# Fitting a nanobody to a CesT family chaperone

A glutamate sits on a strand of this target, close to a pair of phenylalanines, so a binder arriving here meets charge and oily rings side by side. The target is a Tir chaperone (CesT) family protein from Janthinobacterium, possibly a single domain of it, and the binder is a nanobody.

Target sequence: MTVLVHTHPLVRQLENDLLPLFRAALPQLAASAPQVLASVFAFSSGTASAFQDYHFGISCLLGEMPDDQPEEVALLVSITGLDASALLSAKVVWGQPSGRVETQAELPAADLPALHAALPGLLAALRTAAQRGQPGV

Starting nanobody: QVQLVESGGGLVQAGGSLRLSCAASGSIGVIEKAGWYRQAPGKQRELVAAIYLSGVTTYADSVKGRFTLSRDNAKNTVYLQMNSLKPEDTAVYYCNVYSDGDYWGQGTQVTVSS

Co-folded model of the target and the binder:
């Protein structure tokens, strides 16, 4: 239910605070290596549970388009359990078969100051991963 | 724990359509990448289509304009709509989903007759 997700105070606050920062980071990320397509994404998702979840962040697609199978590394911010005690997570993650987390912030639910404090490190990790072009050791 | 349930394969005449579905069973995290591969007898498995966390889709050249990959995040399900099918599309189609692990379906046969 997209209407309920977008009216949730935490979601609106995170969109207002973070999406402009993410959009502002796109040019530097796109310049970090050849053939990087950087974009902001957001979507809601459900599960078999009654929770409504929201996911957003920055994606870096690495490689030639459209004929290649690009690798993707992303800063992923997730809010789970929006109809209850919302939980917040933030990580830099690869979307290729290895499924590797580059780094993850430890966040209490709805702790926006902790998320803001973690963002510079997460953005730096995303840039470094995109420059490297493969999961870290 | 997590299993992929594929459906929608079968026999169809050339020019026909099929819709493949791949639903994740069990508790799975965010689908970070998903797609379909196919393997015809005596050939290597090849990528057909993939959808990324960003929502970007990619397609093999041989299926562009005919196949459409989509995702229903509420159901943890990906769909491959296959239109204008040709005999050379005959293969076993495998769903591949990545989240907190790399998961593969058992495969579903698609047979396109002349």
């Amino acid at each position: 239910m997209t209407v309920l997700v977008h009216t949730h105070p935490l979601v609106r606050q995170l969109e207002n605070d973070l999406l402009p920062l993410f959009r502002a980071a796109l040019p530097q990320l796109a310049a970090s290596a050849p053939q990087v397509l950087a974009s902001v994404f957001a979507f809601s998702s459900g599960t078999a549970s009654a929770f409504q979840d929201y996911h957003f962040g920055i994606s870096c697609l690495l490689g030639e388009m459209p004929d290649d199978q690009p690798e993707e590394v992303a800063l992923l911010v997730s809010i789970t359990g929006l109809d209850a005690s919302a939980l917040l997570s933030a990580k830099v993650v690869w979307g290729q078969p290895s499924g590797r987390v580059e780094t993850q912030a430890e966040l209490p639910a709805a702790d926006l100051p902790a998320l803001h404090a973690a963002l510079p490190g997460l953005l730096a990790a995303l840039r470094t991963a995109a420059q490297r072009g493969q999961p870290g050791v | 724990q997590v299993q992929l349930v594929e459906s929608g394969g079968g026999l169809v005449q050339a020019g026909g359509s099929l819709r493949l579905s791949c639903a994740a069973s069990g508790s799975i995290g965010v689908i970070e990448k998903a797609g379909w591969y196919r393997q015809a007898p005596g050939k290597q498995r090849e990528l057909v289509a993939a959808i990324y966390l960003s929502g970007v889709t990619t397609y093999a050249d041989s299926v562009k304009g005919r196949f459409t990959l989509s995702r229903d995040n509420a159901k943890n399900t990906v769909y491959l709509q296959m239109n204008s099918l040709k005999p050379e599309d005959t293969a076993v189609y495998y769903c591949n989903v990545y989240s907190d692990g790399d998961y593969w379906g058992q495969g579903t046969q698609v047979t396109v007759s002349s």

Numbering runs sequentially along each chain, with no antibody scheme. All structures and binding changes here are computed predictions, not experimental observations. In each round, a script makes one swap in the reference, the best nanobody so far.

## 1. What does S to F at position 54 do?

Predicted affinity falls sharply, and the starting design remains the reference. S54, in the nanobody's CDR2 loop, hydrogen-bonds to the target's E72 through both backbone and side chain. Phenylalanine has no hydroxyl and needs far more room, which may be why the variant has no reliable placement.

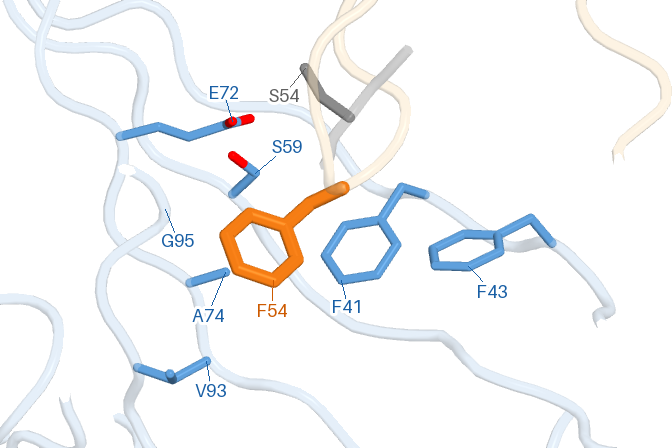
S to F at position 54 near the target's F41 and E72, with the old side chain gray, the new one orange and target residues blue. Dashes in these pictures mark polar contacts in a single prediction; the description keeps to bonds found in a majority of the models.

## 2. How does V to N at position 56 fare?

It scores above the reference and replaces it. Valine at this CDR2 position touches the target's L61. Asparagine keeps that contact and adds a hydrogen bond to the target's S39, a plausible source of the gain. Elsewhere, the nanobody's K33 forms a salt bridge with E71, and its D61 no longer sits near the like-charged D67.

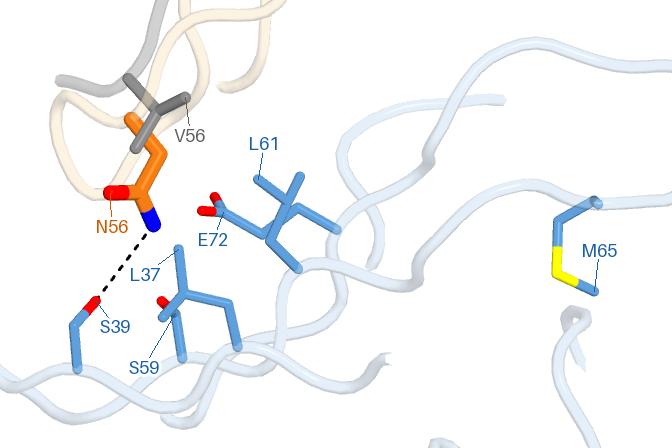
V to N at position 56, with the target's S39 and L61.

## 3. What follows from L to D at position 53?

The variant is far inferior by the score. L53, in CDR2, nestles against the target's F41, F43 and L76 while its backbone hydrogen-bonds to E72. Aspartate yields no dependable pose, and a negative charge is probably unwelcome between oily side chains and a glutamate.

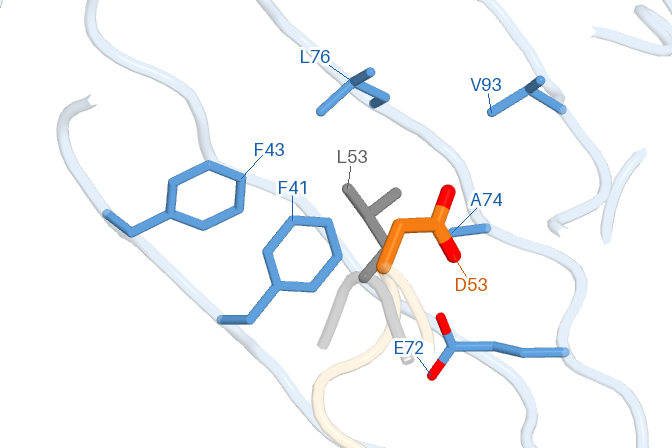
L to D at position 53, overlaid on the earlier pose near the target's F41, F43 and E72.

## 4. What about E to Y at position 32?

Predicted binding is stronger, and Y32 joins N56 in the reference. The CDR1 glutamate touches the target's G95 and hydrogen-bonds to the backbone of G99. Tyrosine lies against V93, G95, S98 and G99 and hydrogen-bonds to K91. It likely suits the spot by offering both a broad ring and a polar tip.

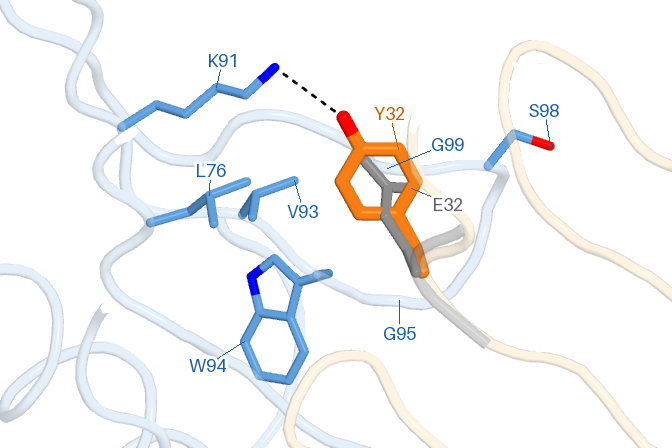
E to Y at position 32, with the target's K91, V93 and G95.

## 5. Where does L to K at position 53 lead?

Predicted affinity falls, so leucine stays. The nanobody adopts a different pose: lysine leaves the target's F41, F43 and L76 and pairs with D67 through a salt bridge and a backbone hydrogen bond. That arrangement apparently cannot make up for the lost hydrophobic patch.

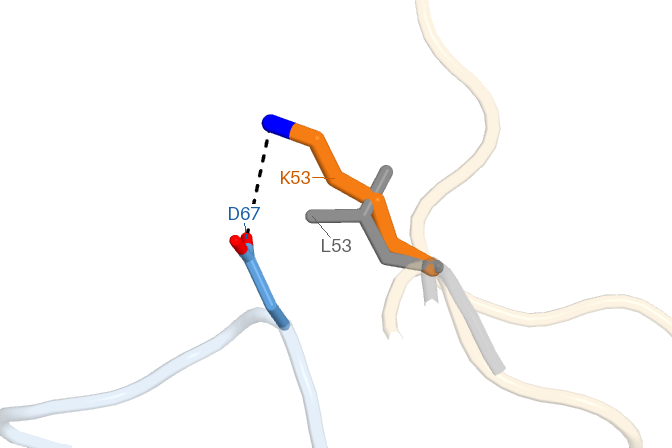
L to K at position 53 beside the target's D67, with the old binder overlaid on the new pose.

## 6. How does K to Y at position 33 compare?

It is superior by the score and becomes the reference. The CDR1 lysine has a salt bridge to the target's E71, a hydrogen bond to Q96 and contact with G95, whereas tyrosine simply rests against Q96. Meanwhile, Y98 in the nanobody's CDR3 gives up its hydrogen bond to Q96, settles against G95 and G99, and bonds to the G99 backbone. The benefit may come from this rearrangement.

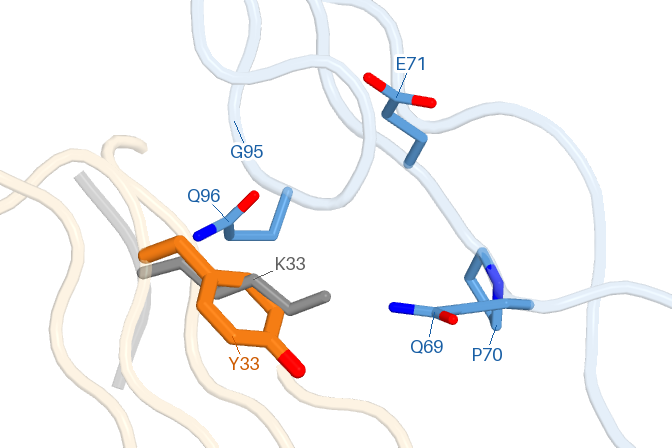
K to Y at position 33, with the target's E71, G95 and Q96.

## 7. What comes of Y to R at position 33?

Predicted binding is weaker, and the reference keeps Y33. Arginine exchanges the ring's contact with the target's Q96 for a hydrogen bond to Q69, and the nanobody's D102 loses its own bond to Q96. With lysine also trailing tyrosine, the position seems to prefer a ring to a long, positive side chain.

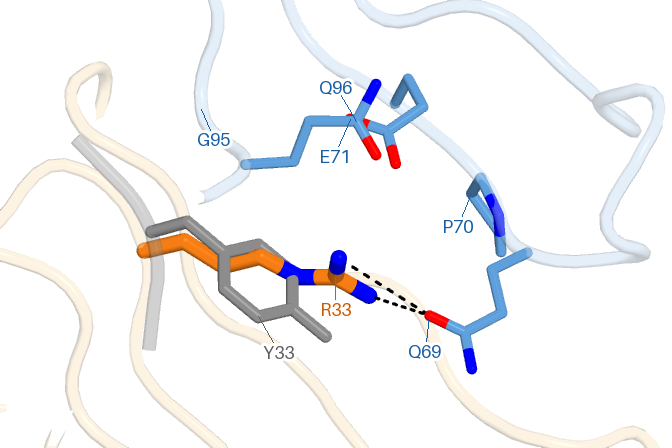
Y to R at position 33, with the target's Q69 and Q96.

## 8. What happens with L to Y at position 53?

The variant scores far below the reference. Tyrosine retains contact with the target's F41 and the backbone bond to E72, and even adds hydrogen bonds to the backbones of A74 and V93. However, it loses F43 and L76, suggesting that fitting the oily patch matters more than extra polar bonds.

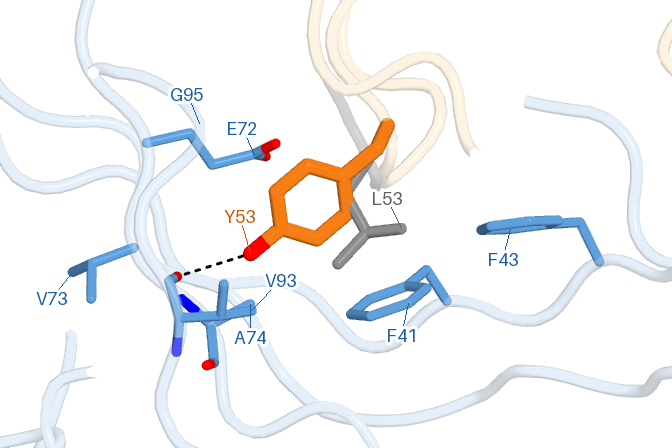
L to Y at position 53, with the target's F41, F43, A74 and V93.

## 9. And L to H at position 53?

Predicted affinity falls steeply, and the nanobody cannot be placed with confidence. Histidine's flat, polar ring is presumably a poor substitute for leucine's branched hydrocarbon against the target's F41, F43 and L76.

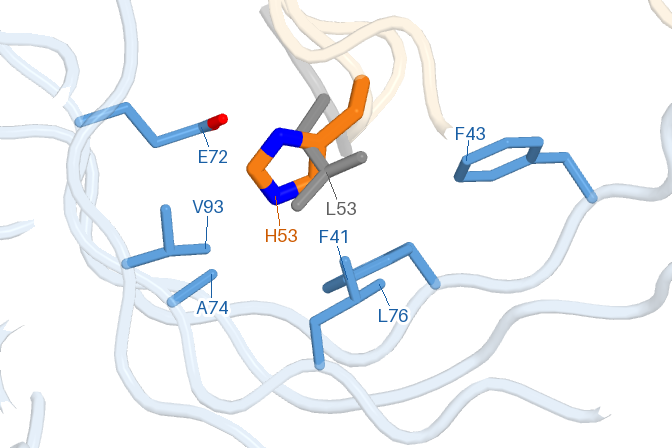
L to H at position 53, with the target's F41, F43 and L76.

## 10. What does T to H at position 58 change?

The result is inferior by the score, so T58 stays. This CDR2 threonine touches the target's P70. Histidine does too, while also reaching Q69 and hydrogen-bonding to E64. But the nanobody's L47, Y52 and Y98 lose contact with M65, E71 and G95 respectively, so the larger side chain may unsettle the wider fit.

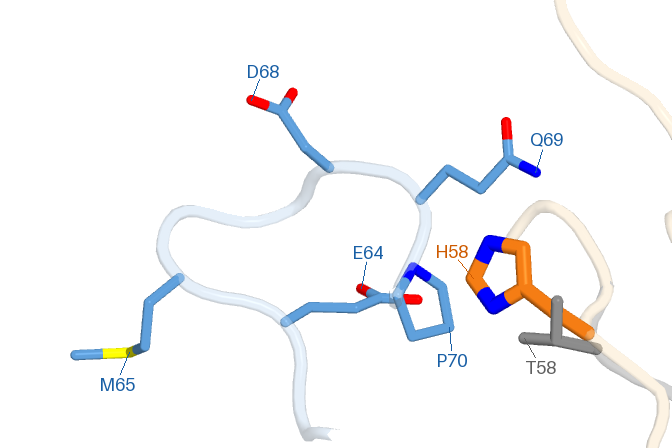
T to H at position 58, with the target's E64, Q69 and P70.

## 11. How does Y to G at position 59 turn out?

It scores below the reference. Y59, in CDR2, only grazes the target's M65, and glycine just brushes P66, so direct contacts explain little. Glycine's flexibility could loosen the nanobody locally, which would fit L47 slipping off M65 and Y52 off E71.

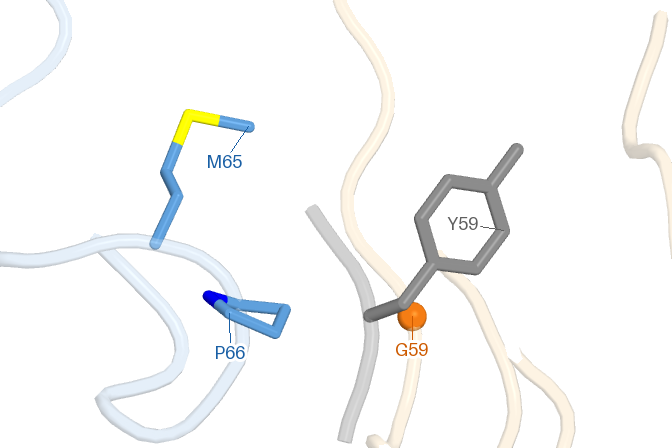
Y to G at position 59, with the target's M65 and P66.

## 12. What is the effect of L to N at position 53?

Predicted binding is much weaker, and no trustworthy pose emerges. Asparagine is close to leucine in size and carries no charge. That points to its polarity as the likely problem beside the target's F41, F43 and L76.

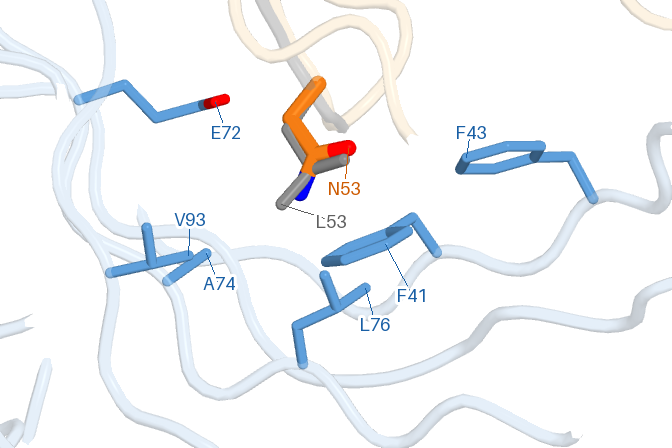
L to N at position 53, with the target's F41, F43 and L76.

## 13. Does S to T at position 54 make a difference?

Yes, predicted affinity falls a long way. Threonine still touches the target's F41 and hydrogen-bonds to E72 through its side chain, but serine's backbone bond to E72 is gone. The neighboring nanobody residue L53 also loses L76. One extra methyl group seems enough to nudge the loop out of place.

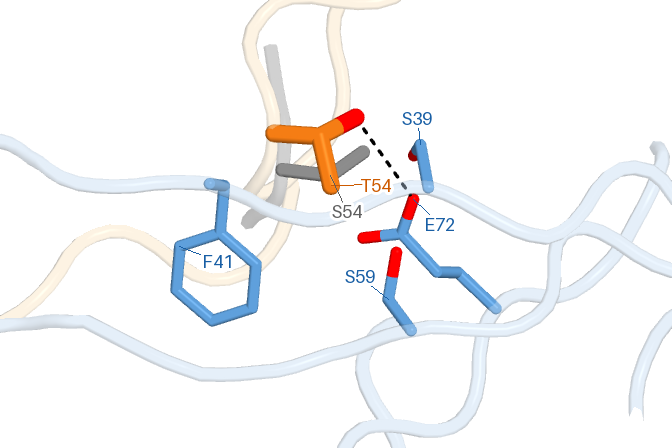
S to T at position 54, with the target's F41 and E72.

## 14. What about S to D at position 54?

This variant is far inferior by the score and has no credible pose. Where serine can donate a hydrogen bond to the target's E72, aspartate would bring a second negative charge. Repulsion and crowding are both plausible causes.

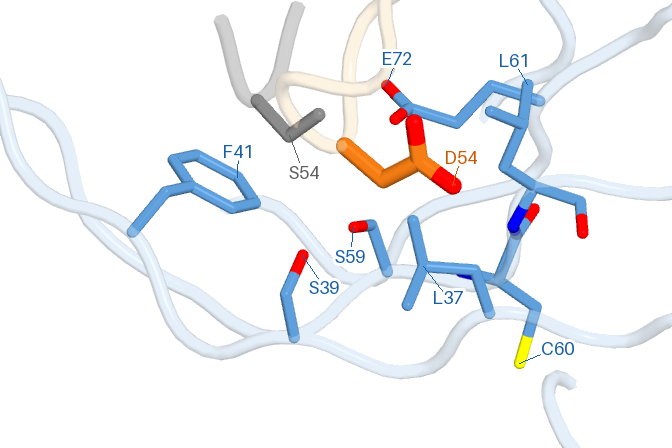
S to D at position 54, overlaid on the earlier pose near the target's F41 and E72.

## 15. How does Y to F at position 32 fare?

It scores far below the reference. Phenylalanine stays against the target's V93 and touches G95 and G99, but loses both the contact and the hydrogen bond with K91. The swap removes only a hydroxyl, so the link to K91 appears important.

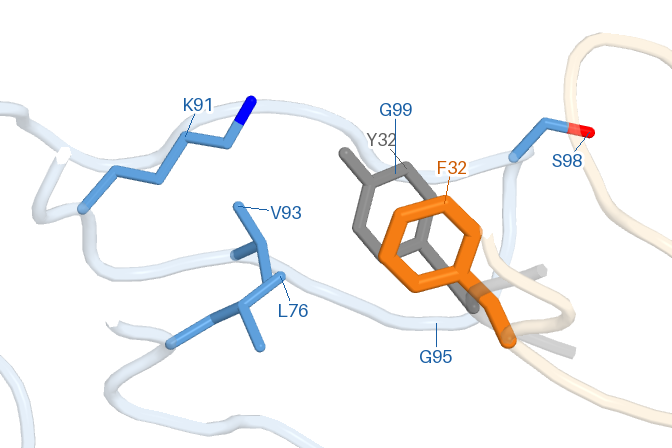
Y to F at position 32, with the target's K91, V93 and G99.

## 16. What does N to I at position 56 do?

Predicted binding is weaker, and N56 stays. Isoleucine lies against the target's L37 and L61 but cannot make asparagine's hydrogen bond to S39. As with valine, hydrophobic contact alone seems to be worth less here.

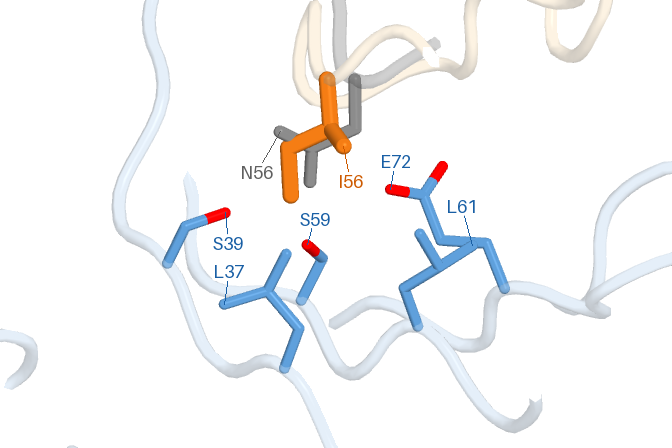
N to I at position 56, with the target's L37, S39 and L61.

## 17. What comes of Y to K at position 32?

Predicted affinity falls, and tyrosine stays. Lysine touches the target's V93 and G95 but, like glutamate and phenylalanine, lacks the hydrogen bond to K91. The contacts do not explain why it costs less than phenylalanine.

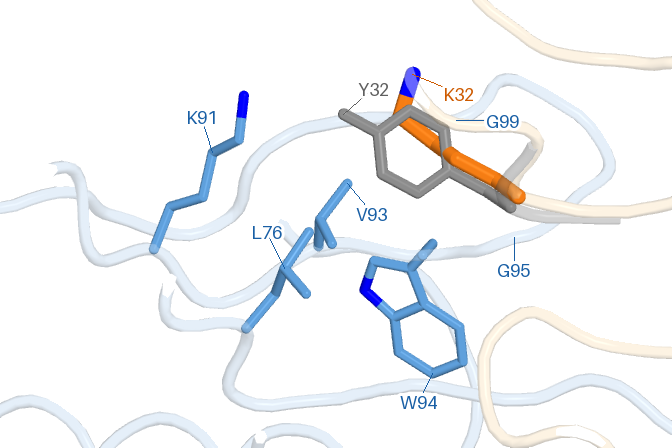
Y to K at position 32, with the target's K91, V93 and G95.

## What this target wants from a binder

The best design is the reference from round 6, carrying V to N at position 56, E to Y at position 32 and K to Y at position 33. It scores far above the start, and its interface is predicted with confidence.

Final nanobody: QVQLVESGGGLVQAGGSLRLSCAASGSIGVIYYAGWYRQAPGKQRELVAAIYLSGNTTYADSVKGRFTLSRDNAKNTVYLQMNSLKPEDTAVYYCNVYSDGDYWGQGTQVTVSS

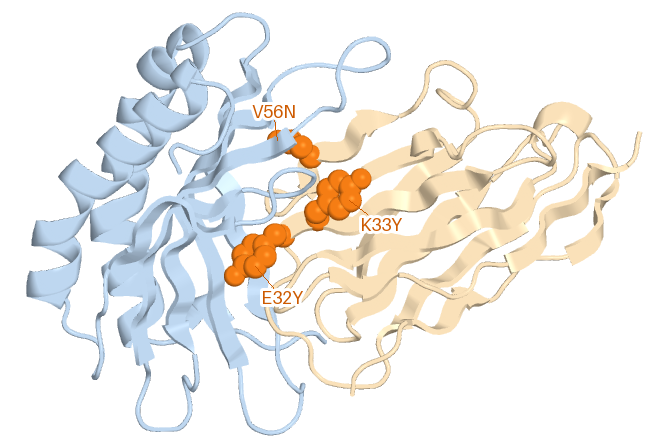
The final complex, with the target pale blue, the nanobody pale orange and the side chains that differ from the start as orange spheres.

The predictions favor an interface centered on CDR2. Position 53 suits a branched, oily leucine against the target's F41, F43 and L76, and position 54 a small serine bonded to E72. At 56, asparagine supplies a polar partner for the target's S39. The nanobody's Y52, never varied, lies along L61 and P70 to E72.

In CDR1, they favor tyrosine at both positions: at 32 for its ring on the target's V93 and its hydroxyl on K91, and at 33 for its contact with Q96. Y98 in CDR3, also never varied, covers the target's loop around G95 and G99.

They argue against polar or charged residues at 53, anything larger than serine at 54, purely oily side chains at 56, losing the tyrosine at 32, positive charge at 33, histidine at 58 and glycine at 59. On this surface, a new hydrogen bond tends to score well only when the surrounding fit survives.